# Nanobody variants against a glutamine amidotransferase type-2 domain-containing protein

The target was the glutamine amidotransferase type-2 domain-containing protein of Synechococcus elongatus.

Target sequence: MCELLGMSANTPTDLCFSFRGFSARGGRTGEHRDGWGCAFYLGDRLLRVRDPEPAAESPLADVFRKIPIRSKLALSHIRKATQGTIDRRNCHPFSQRLGDREWVFAHNGHIDFDLLRDRCPLGRYQPQGETDSEHLFCWILDRLTHLTEPQPEQVLPILRDLSDRFPSPSIVNFLLGDGRYLYAHCSTALAWVTRRYPFTRASLIDEDHAIDFSGCTSPSDVVSIIATRPLTQDEVWTVLKPGDLLVLAEGEVVAPSATHPIAIAS

Starting nanobody (VHH), numbered sequentially along the chain: QVQLQESGGGLVQAGGSLRLSCAASGSDFSDAFMGWYRQAPGKQREFVAISALRFKAYAGSVKGRFTISRDNAKNTVYLQMNSLEPEDTAVYYCNVFINLKHYWGQGTQVTVSA

Predicted structure:
Amino acid sequence: MCELLGMSANTPTDLCFSFRGFSARGGRTGEHRDGWGCAFYLGDRLLRVRDPEPAAESPLADVFRKIPIRSKLALSHIRKATQGTIDRRNCHPFSQRLGDREWVFAHNGHIDFDLLRDRCPLGRYQPQGETDSEHLFCWILDRLTHLTEPQPEQVLPILRDLSDRFPSPSIVNFLLGDGRYLYAHCSTALAWVTRRYPFTRASLIDEDHAIDFSGCTSPSDVVSIIATRPLTQDEVWTVLKPGDLLVLAEGEVVAPSATHPIAIAS
Amino acid sequence: QVQLQESGGGLVQAGGSLRLSCAASGSDFSDAFMGWYRQAPGKQREFVAISALRFKAYAGSVKGRFTISRDNAKNTVYLQMNSLEPEDTAVYYCNVFINLKHYWGQGTQVTVSA
């Protein structure tokens, strides 16, 4: 399966440390050799990159490991192909405009396409590629298209409904961002950590590399990282349960919300 | 078909300047990432500078000394290298990323003498 990485921060923050560990899983410490992508909100603009080379070996990924691109909301995806061709149209993250914001989506999982088509008919938003992931993203946006500026209380019910629509064995781990809020849904694997004062040292799992965050932060900084699997060995990650749904904003988890796979009779 | 033509390398004394050029043809490059990498003898290829629509980035070792620029009408990316040091000696490669493909120039030698 694929892997996800997301960041929410209360001040423009680079993702170099976390992306260094994450991108190693894209062909060096992991088997995810079928491409990678990332998206960074830079003020009101979106920088999005999708590259079919393995993330661990990509010359372009090297930029994002080394160069501090500062953002308040970012996400990345490393791919192990299960559906679709290796084509830019099928690489995560996906993006589409809703209202005056660019929305981004990355999914780690698999949904039977016949089931998806039957339970999530599309309208205004249409996929450009072939993946179940893009179909799901389009359906979410269709449910929000009547809103000028969707807020978590409007978005969360739609995302909770997905747990009901796609219980096990469907795998629906995703990150969804609108530039302000980062929504995270777990079905099998997702974990998060919040970094705040007093800042400490962290060591990567995937490389012999560490950072002392106290040397590069201010006391008011808050940054949350969410990933399919923990990236560090000396931070305390919160592991999500199937059906868990989070909203992150300004570096904080601002709406912990639980969902559960629906029993058919409930 | 994408083709890249590099030029501008050579021998220069420390403290000197060179300007590298990479002219691209065979596609619409408006959405391309265009940049420079270098490889010194016995070392791995390393990132130097990159330019995209609204984005420029530089390796820490060259920031403040090197400047990347583009002429979109000519589909050409430039690397102005000032205050050159012997440690800048390498083969410099143009890289263009477009349509899900990386295209590489043949490389141009830059040699900085002490």

All structures and binding effects described here were computed, and none was measured.

Round 1. Leu100Arg, in the nanobody's CDR3, was predicted to be neutral. Leucine had rested against target Pro52, Asp87 and Arg88, whereas arginine touched target Arg50 and Cys91. Its positive charge lay near that of Arg50, which may have offset any benefit from the new contacts. The starting design remained the current lead.

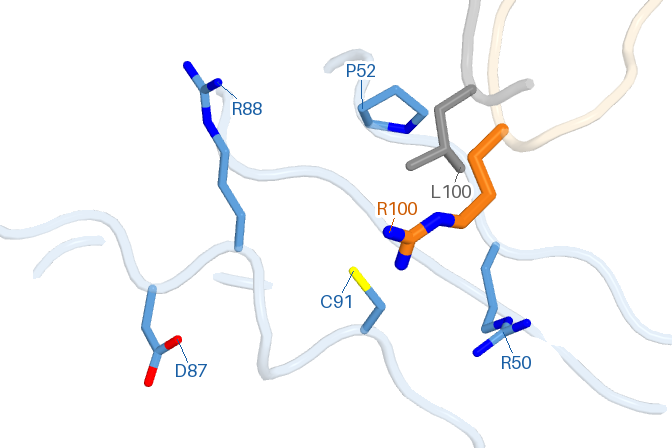
Leu100Arg beside target Arg50, Pro52, Asp87, Arg88 and Cys91, with the old side chain in gray, the new one in orange and target residues in blue. Each close-up shows one of several predicted models, with close polar atoms joined by dashes; the text counts only contacts that most of the models share.

Round 2. With Arg54Ile in CDR2, predicted binding was stronger. The binder's arginine had sat close to target Arg45, a like charge. Isoleucine instead packed against Arg45, Leu46 and Leu47, suggesting that this stretch of target strand accommodates a nonpolar neighbor. The variant became the current lead.

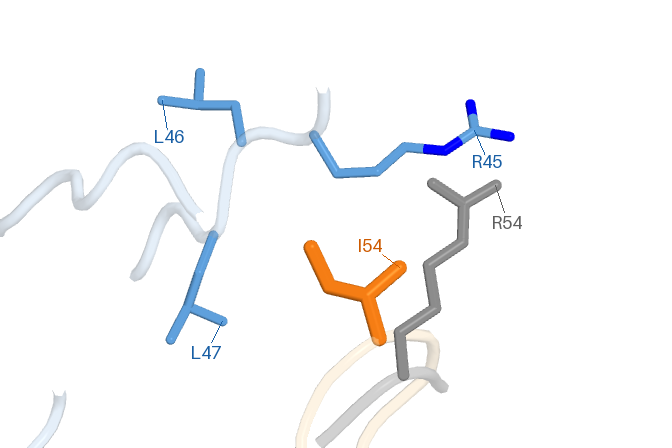
Arg54Ile with target Arg45, Leu46 and Leu47.

Round 3. Computed binding went down with Ile54Thr. Threonine kept the contact with target Arg45 but lost Leu46 and Leu47, probably because it offers less nonpolar surface. Although binder Phe97 now reached target Val49 and binder Leu100 reached target Arg50, the change was discarded.

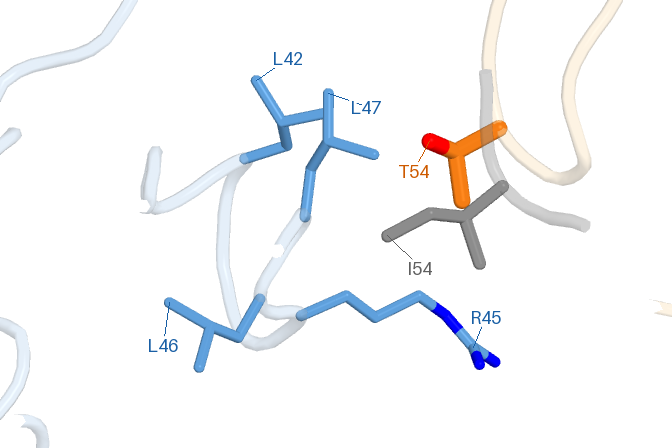
Ile54Thr with target Leu42, Arg45, Leu46 and Leu47.

Round 4. Ile50Tyr, in CDR2, was predicted to be strongly deleterious. Isoleucine had packed against Val63 on a target helix, while the tyrosine variant could not be placed on the target with confidence. The larger ring may not have fitted against the helix, and Ile50 was retained.

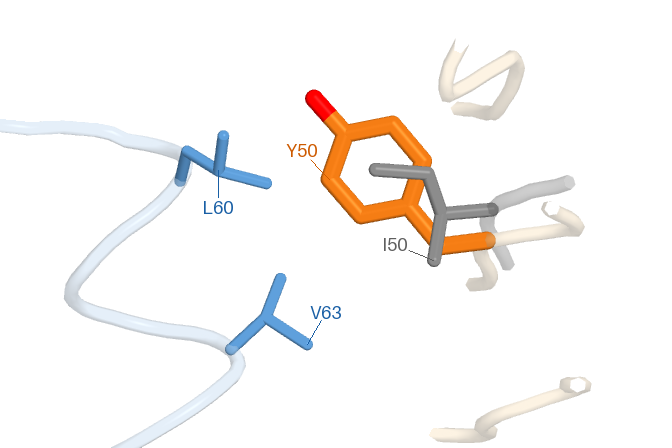
Ile50Tyr with target Leu60 and Val63.

Round 5. His102Phe, in CDR3, made predicted binding much weaker. Histidine had formed a hydrogen bond to target Asp51 and touched Glu53 and Pro59. No reliable binding arrangement emerged for phenylalanine, whose ring cannot make that bond. This pointed to a need for a polar partner beside Asp51, and histidine stayed.

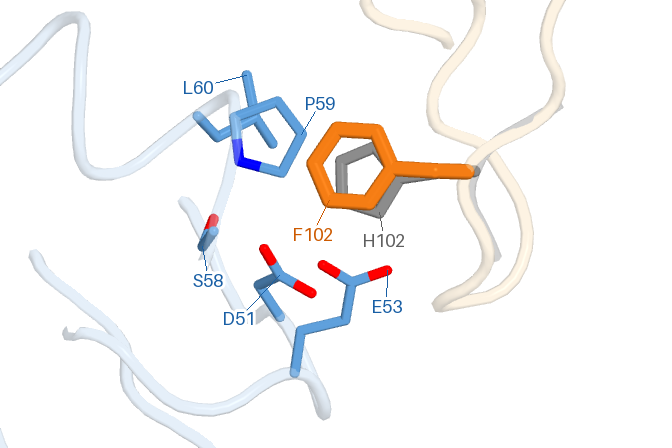
His102Phe, with the variant laid onto the earlier design's pose, beside target Asp51, Glu53, Ser58, Pro59 and Leu60.

Round 6. Phe97Tyr, also in CDR3, lowered computed binding. Both rings lay against target Arg50, Asp51, Pro52 and Leu60, and tyrosine added a hydrogen bond to the Arg50 backbone. The cost of taking a hydroxyl out of water, or of making room for it, may have exceeded the value of that bond. Phe97 was kept.

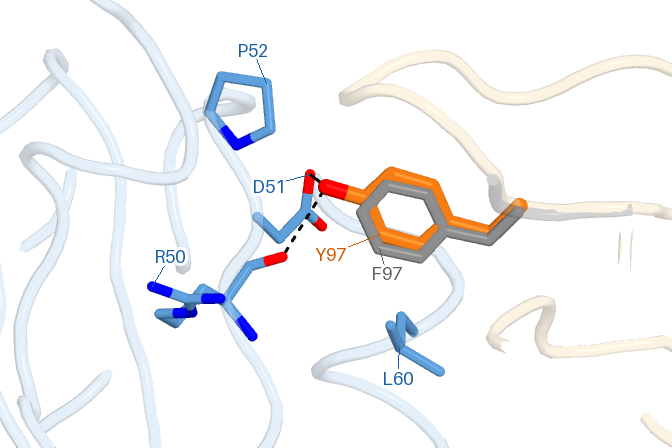
Phe97Tyr with target Arg50, Asp51, Pro52 and Leu60.

Round 7. Predicted binding was essentially unchanged by Ala59Asn in CDR2. Either side chain only grazed target Ile67, consistent with a position at the edge of the interface. Contacts appeared elsewhere, including binder Ile54 with target Leu42 and binder Leu100 with target Arg50, but the current lead was not replaced.

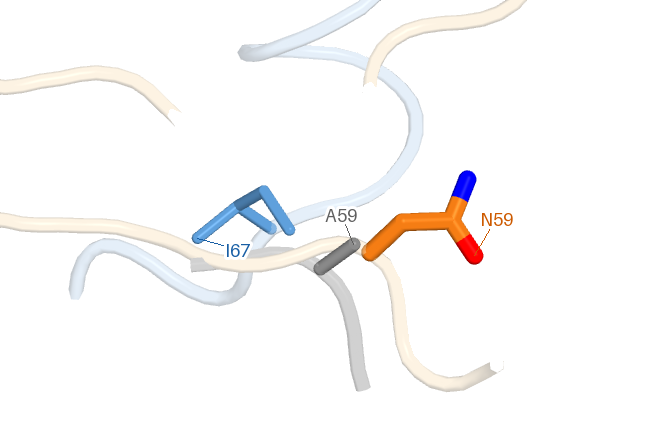
Ala59Asn with target Ile67.

Round 8. Computed binding went up with Leu100Phe. In the current lead, leucine had touched only target Pro52. Phenylalanine spread across target Arg50, Asp51 and Pro52 and extended to Ile86, Asp87, Arg88 and Cys91. A flat, uncharged ring can lie against proline and the aliphatic parts of charged side chains, which plausibly explained the gain. The change was carried forward.

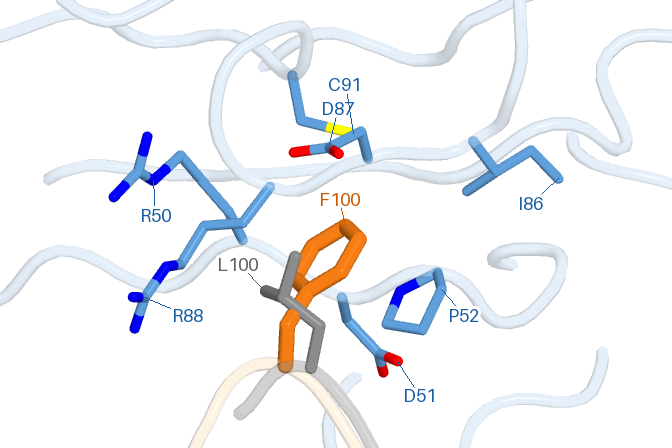
Leu100Phe with target Arg50, Asp51, Pro52, Ile86, Asp87, Arg88 and Cys91.

Round 9. Phe100Trp was predicted to be deleterious. Tryptophan contacted the same target residues as phenylalanine and added a hydrogen bond to the backbone of target Arg50. The contacts alone did not explain the loss, although the bulkier indole may have fitted less comfortably. Phe100 remained.

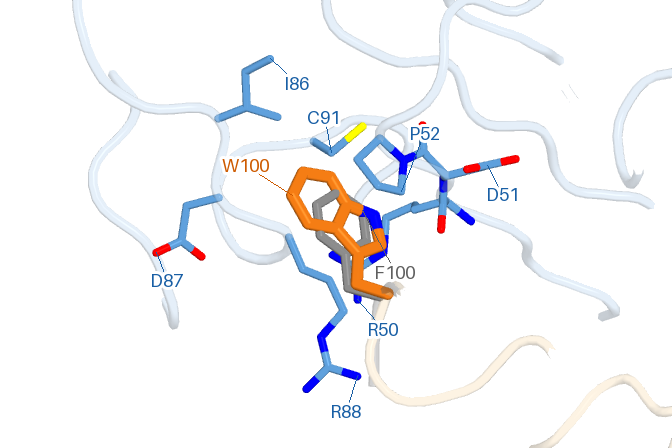
Phe100Trp with target Arg50, Asp51, Pro52, Ile86, Asp87, Arg88 and Cys91.

Round 10. Tyr58Val, in CDR2, gave stronger predicted binding. Tyrosine and valine each made only marginal contact with target Ile67, and binder His102 lost its contact with target Glu53. Nothing at the interface accounted for the improvement. The variant became the current lead.

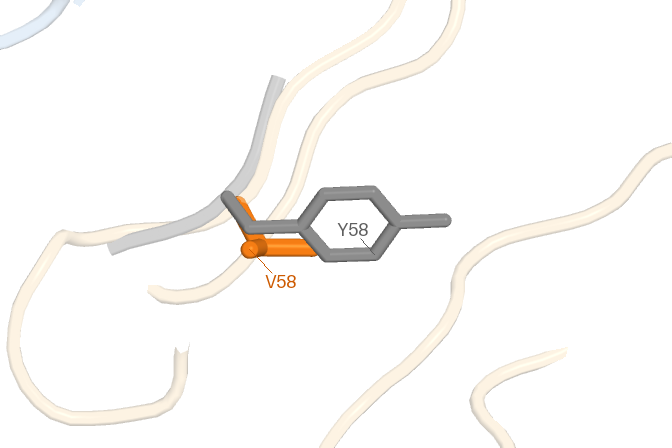
Tyr58Val, with no target residue close enough to be drawn.

Round 11. With Phe97Ile, computed binding fell sharply. Phenylalanine had bridged target Asp51, Pro52 and Leu60, whereas isoleucine reached only Leu60. Binder His102 regained its contact with target Glu53, evidently without compensating. Nonpolar character alone thus seemed insufficient without the reach of the ring, and the change was dropped.

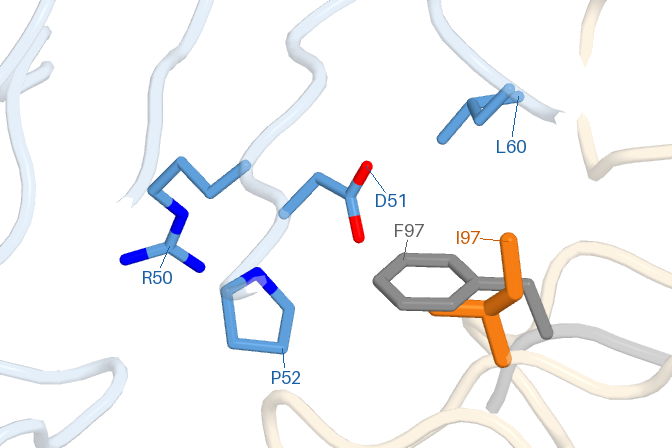
Phe97Ile with target Arg50, Asp51, Pro52 and Leu60.

Round 12. Phe33Asn in CDR1 and Phe97Val in CDR3 were together predicted to be strongly deleterious. Phe33 had covered target Leu47, Val49 and Leu60, and Phe97 had covered Asp51, Pro52 and Leu60. The nanobody now adopted a different pose, with Asn33 hydrogen-bonded to the backbone of target Val239 and Val97 just brushing target Thr238. Losing both rings probably removed its hold on the original site, although their separate shares were unresolved. Neither change was kept.

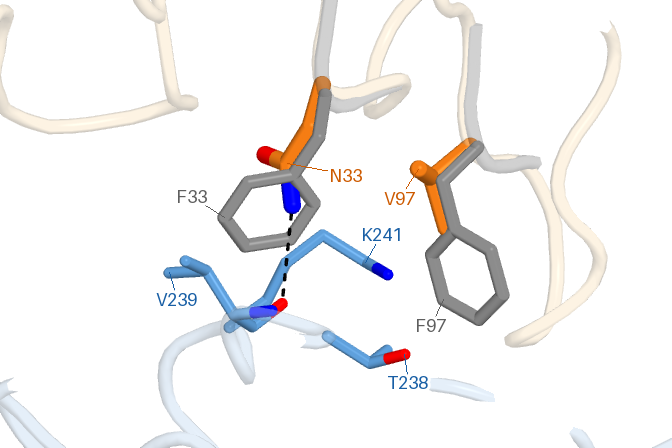
Phe33Asn and Phe97Val, with the old binder laid onto the new pose, beside target Thr238, Val239 and Lys241.

Round 13. Ile54Arg, which restored the starting residue, was predicted to be neutral. Isoleucine's packing against target Leu42, Arg45 and Leu47 gave way to the like-charge approach to Arg45. The advantage of isoleucine in round 2 therefore did not reappear in this background, for reasons the contacts did not reveal. The current lead kept Ile54.

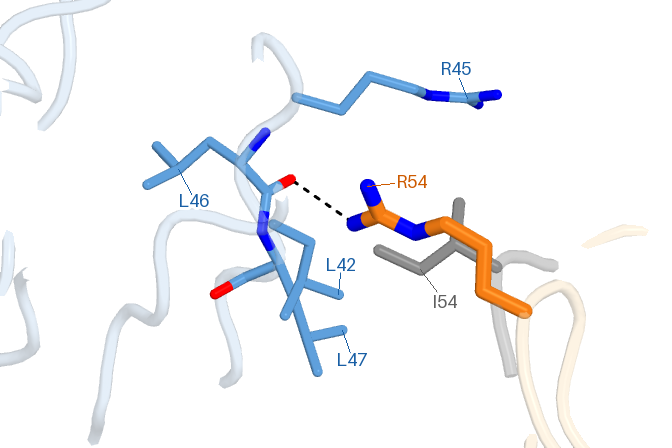
Ile54Arg with target Leu42, Arg45, Leu46 and Leu47.

Round 14. Predicted binding was much weaker when Phe100Leu was combined with His102Arg. Leucine retained only target Arg50 and Pro52 from the ring's broad footprint. Arginine replaced the histidine's hydrogen bond to target Asp51 with a salt bridge and still touched Pro59, while binder Ala57 lost target Ile67. Round 8 suggested that the leucine caused part of the decline, but the arginine was never tested alone. Both changes were discarded.

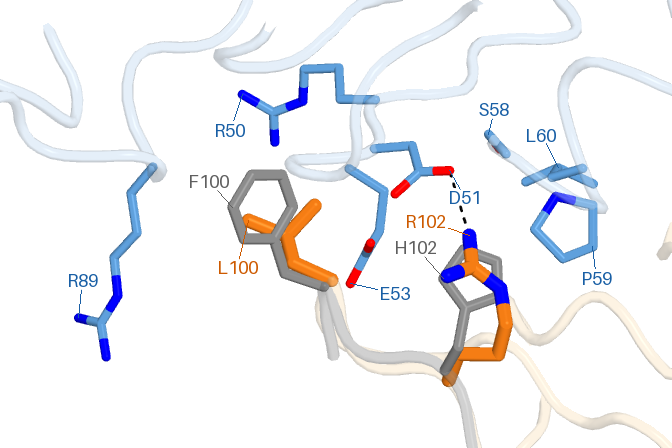
Phe100Leu and His102Arg with target Arg50, Asp51, Glu53, Ser58, Pro59, Leu60 and Arg89.

Round 15. The CDR2 pair Phe55Ile and Ala59Val was predicted to be beneficial. Ile55 preserved the ring's contacts with target Leu47 and Ile69. Where alanine had only skimmed target Ile67, Val59 packed against target Lys66, as now did binder framework residue Phe47. Added nonpolar contact along the lysine's hydrocarbon chain may have helped, but neither change could be credited individually. Both entered the current lead.

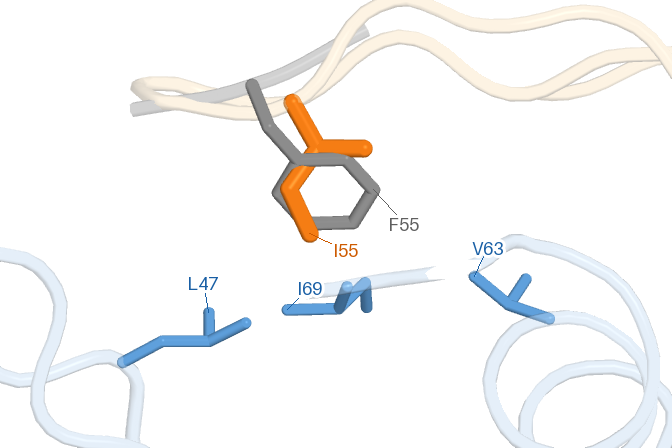
Phe55Ile with target Leu47, Val63 and Ile69.

Round 16. Phe100Lys drove computed binding down. Of the target surface that the ring had covered, lysine packed only against Arg88, and it brought a positive charge near target Arg50. Binder Ile54 also lost target Leu47, and binder Val59 lost target Lys66. Reduced packing and charge repulsion were both plausible causes, and the change was not adopted.

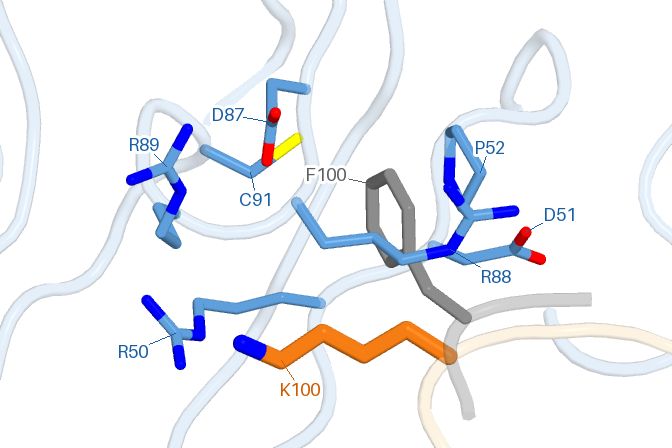
Phe100Lys with target Arg50, Asp51, Pro52, Asp87, Arg88, Arg89 and Cys91.

The best design overall came from round 15 and carried Arg54Ile, Phe55Ile, Tyr58Val, Ala59Val and Leu100Phe. Its predicted binding was much stronger than that of the starting nanobody, and its interface was modelled with confidence.

Final sequence: QVQLQESGGGLVQAGGSLRLSCAASGSDFSDAFMGWYRQAPGKQREFVAISALIIKAVVGSVKGRFTISRDNAKNTVYLQMNSLEPEDTAVYYCNVFINFKHYWGQGTQVTVSA

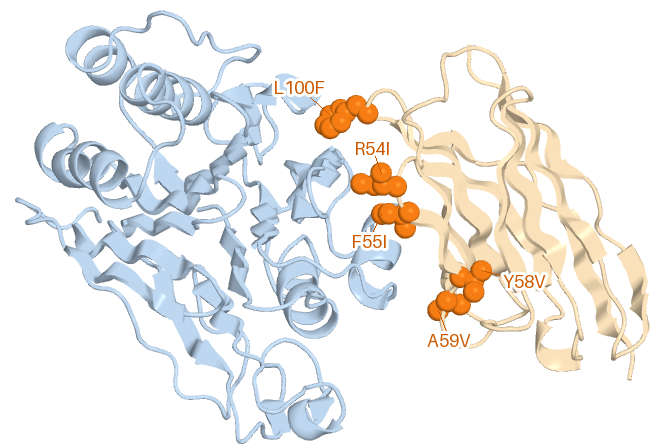
The whole final complex, with the target in pale blue, the binder in pale orange and the side chains that differ from the start as orange spheres.

For this target, the predictions favored a largely nonpolar binder face with a polar anchor in CDR3. They preferred phenylalanine at binder position 97, across target Asp51, Pro52 and Leu60, and at position 100, reaching from target Arg50 to the region of Ile86 to Cys91. His102 supplied the hydrogen bond to target Asp51. Binder Phe33, never changed alone, covered target Leu47, Val49 and Leu60. Along the target helix, binder Ile50 met Val63, while the untested framework residues Tyr37, Phe47 and Trp104 covered the stretch from Pro59 to Ile67, with Tyr37 hydrogen-bonded to the Pro59 backbone. Aliphatic side chains were favored at binder positions 54, 55, 58 and 59, although the benefit at 54 depended on the background, that at 58 was unexplained, and 55 and 59 improved the prediction as a pair.

The predictions disfavored tyrosine at binder position 50, threonine at 54, phenylalanine at 102, and replacing the ring at 97 or 100 with a smaller or positively charged side chain in the cases tried. Enlarging those rings to Tyr97 or Trp100 also weakened predicted binding, even though each added a hydrogen bond to the target backbone.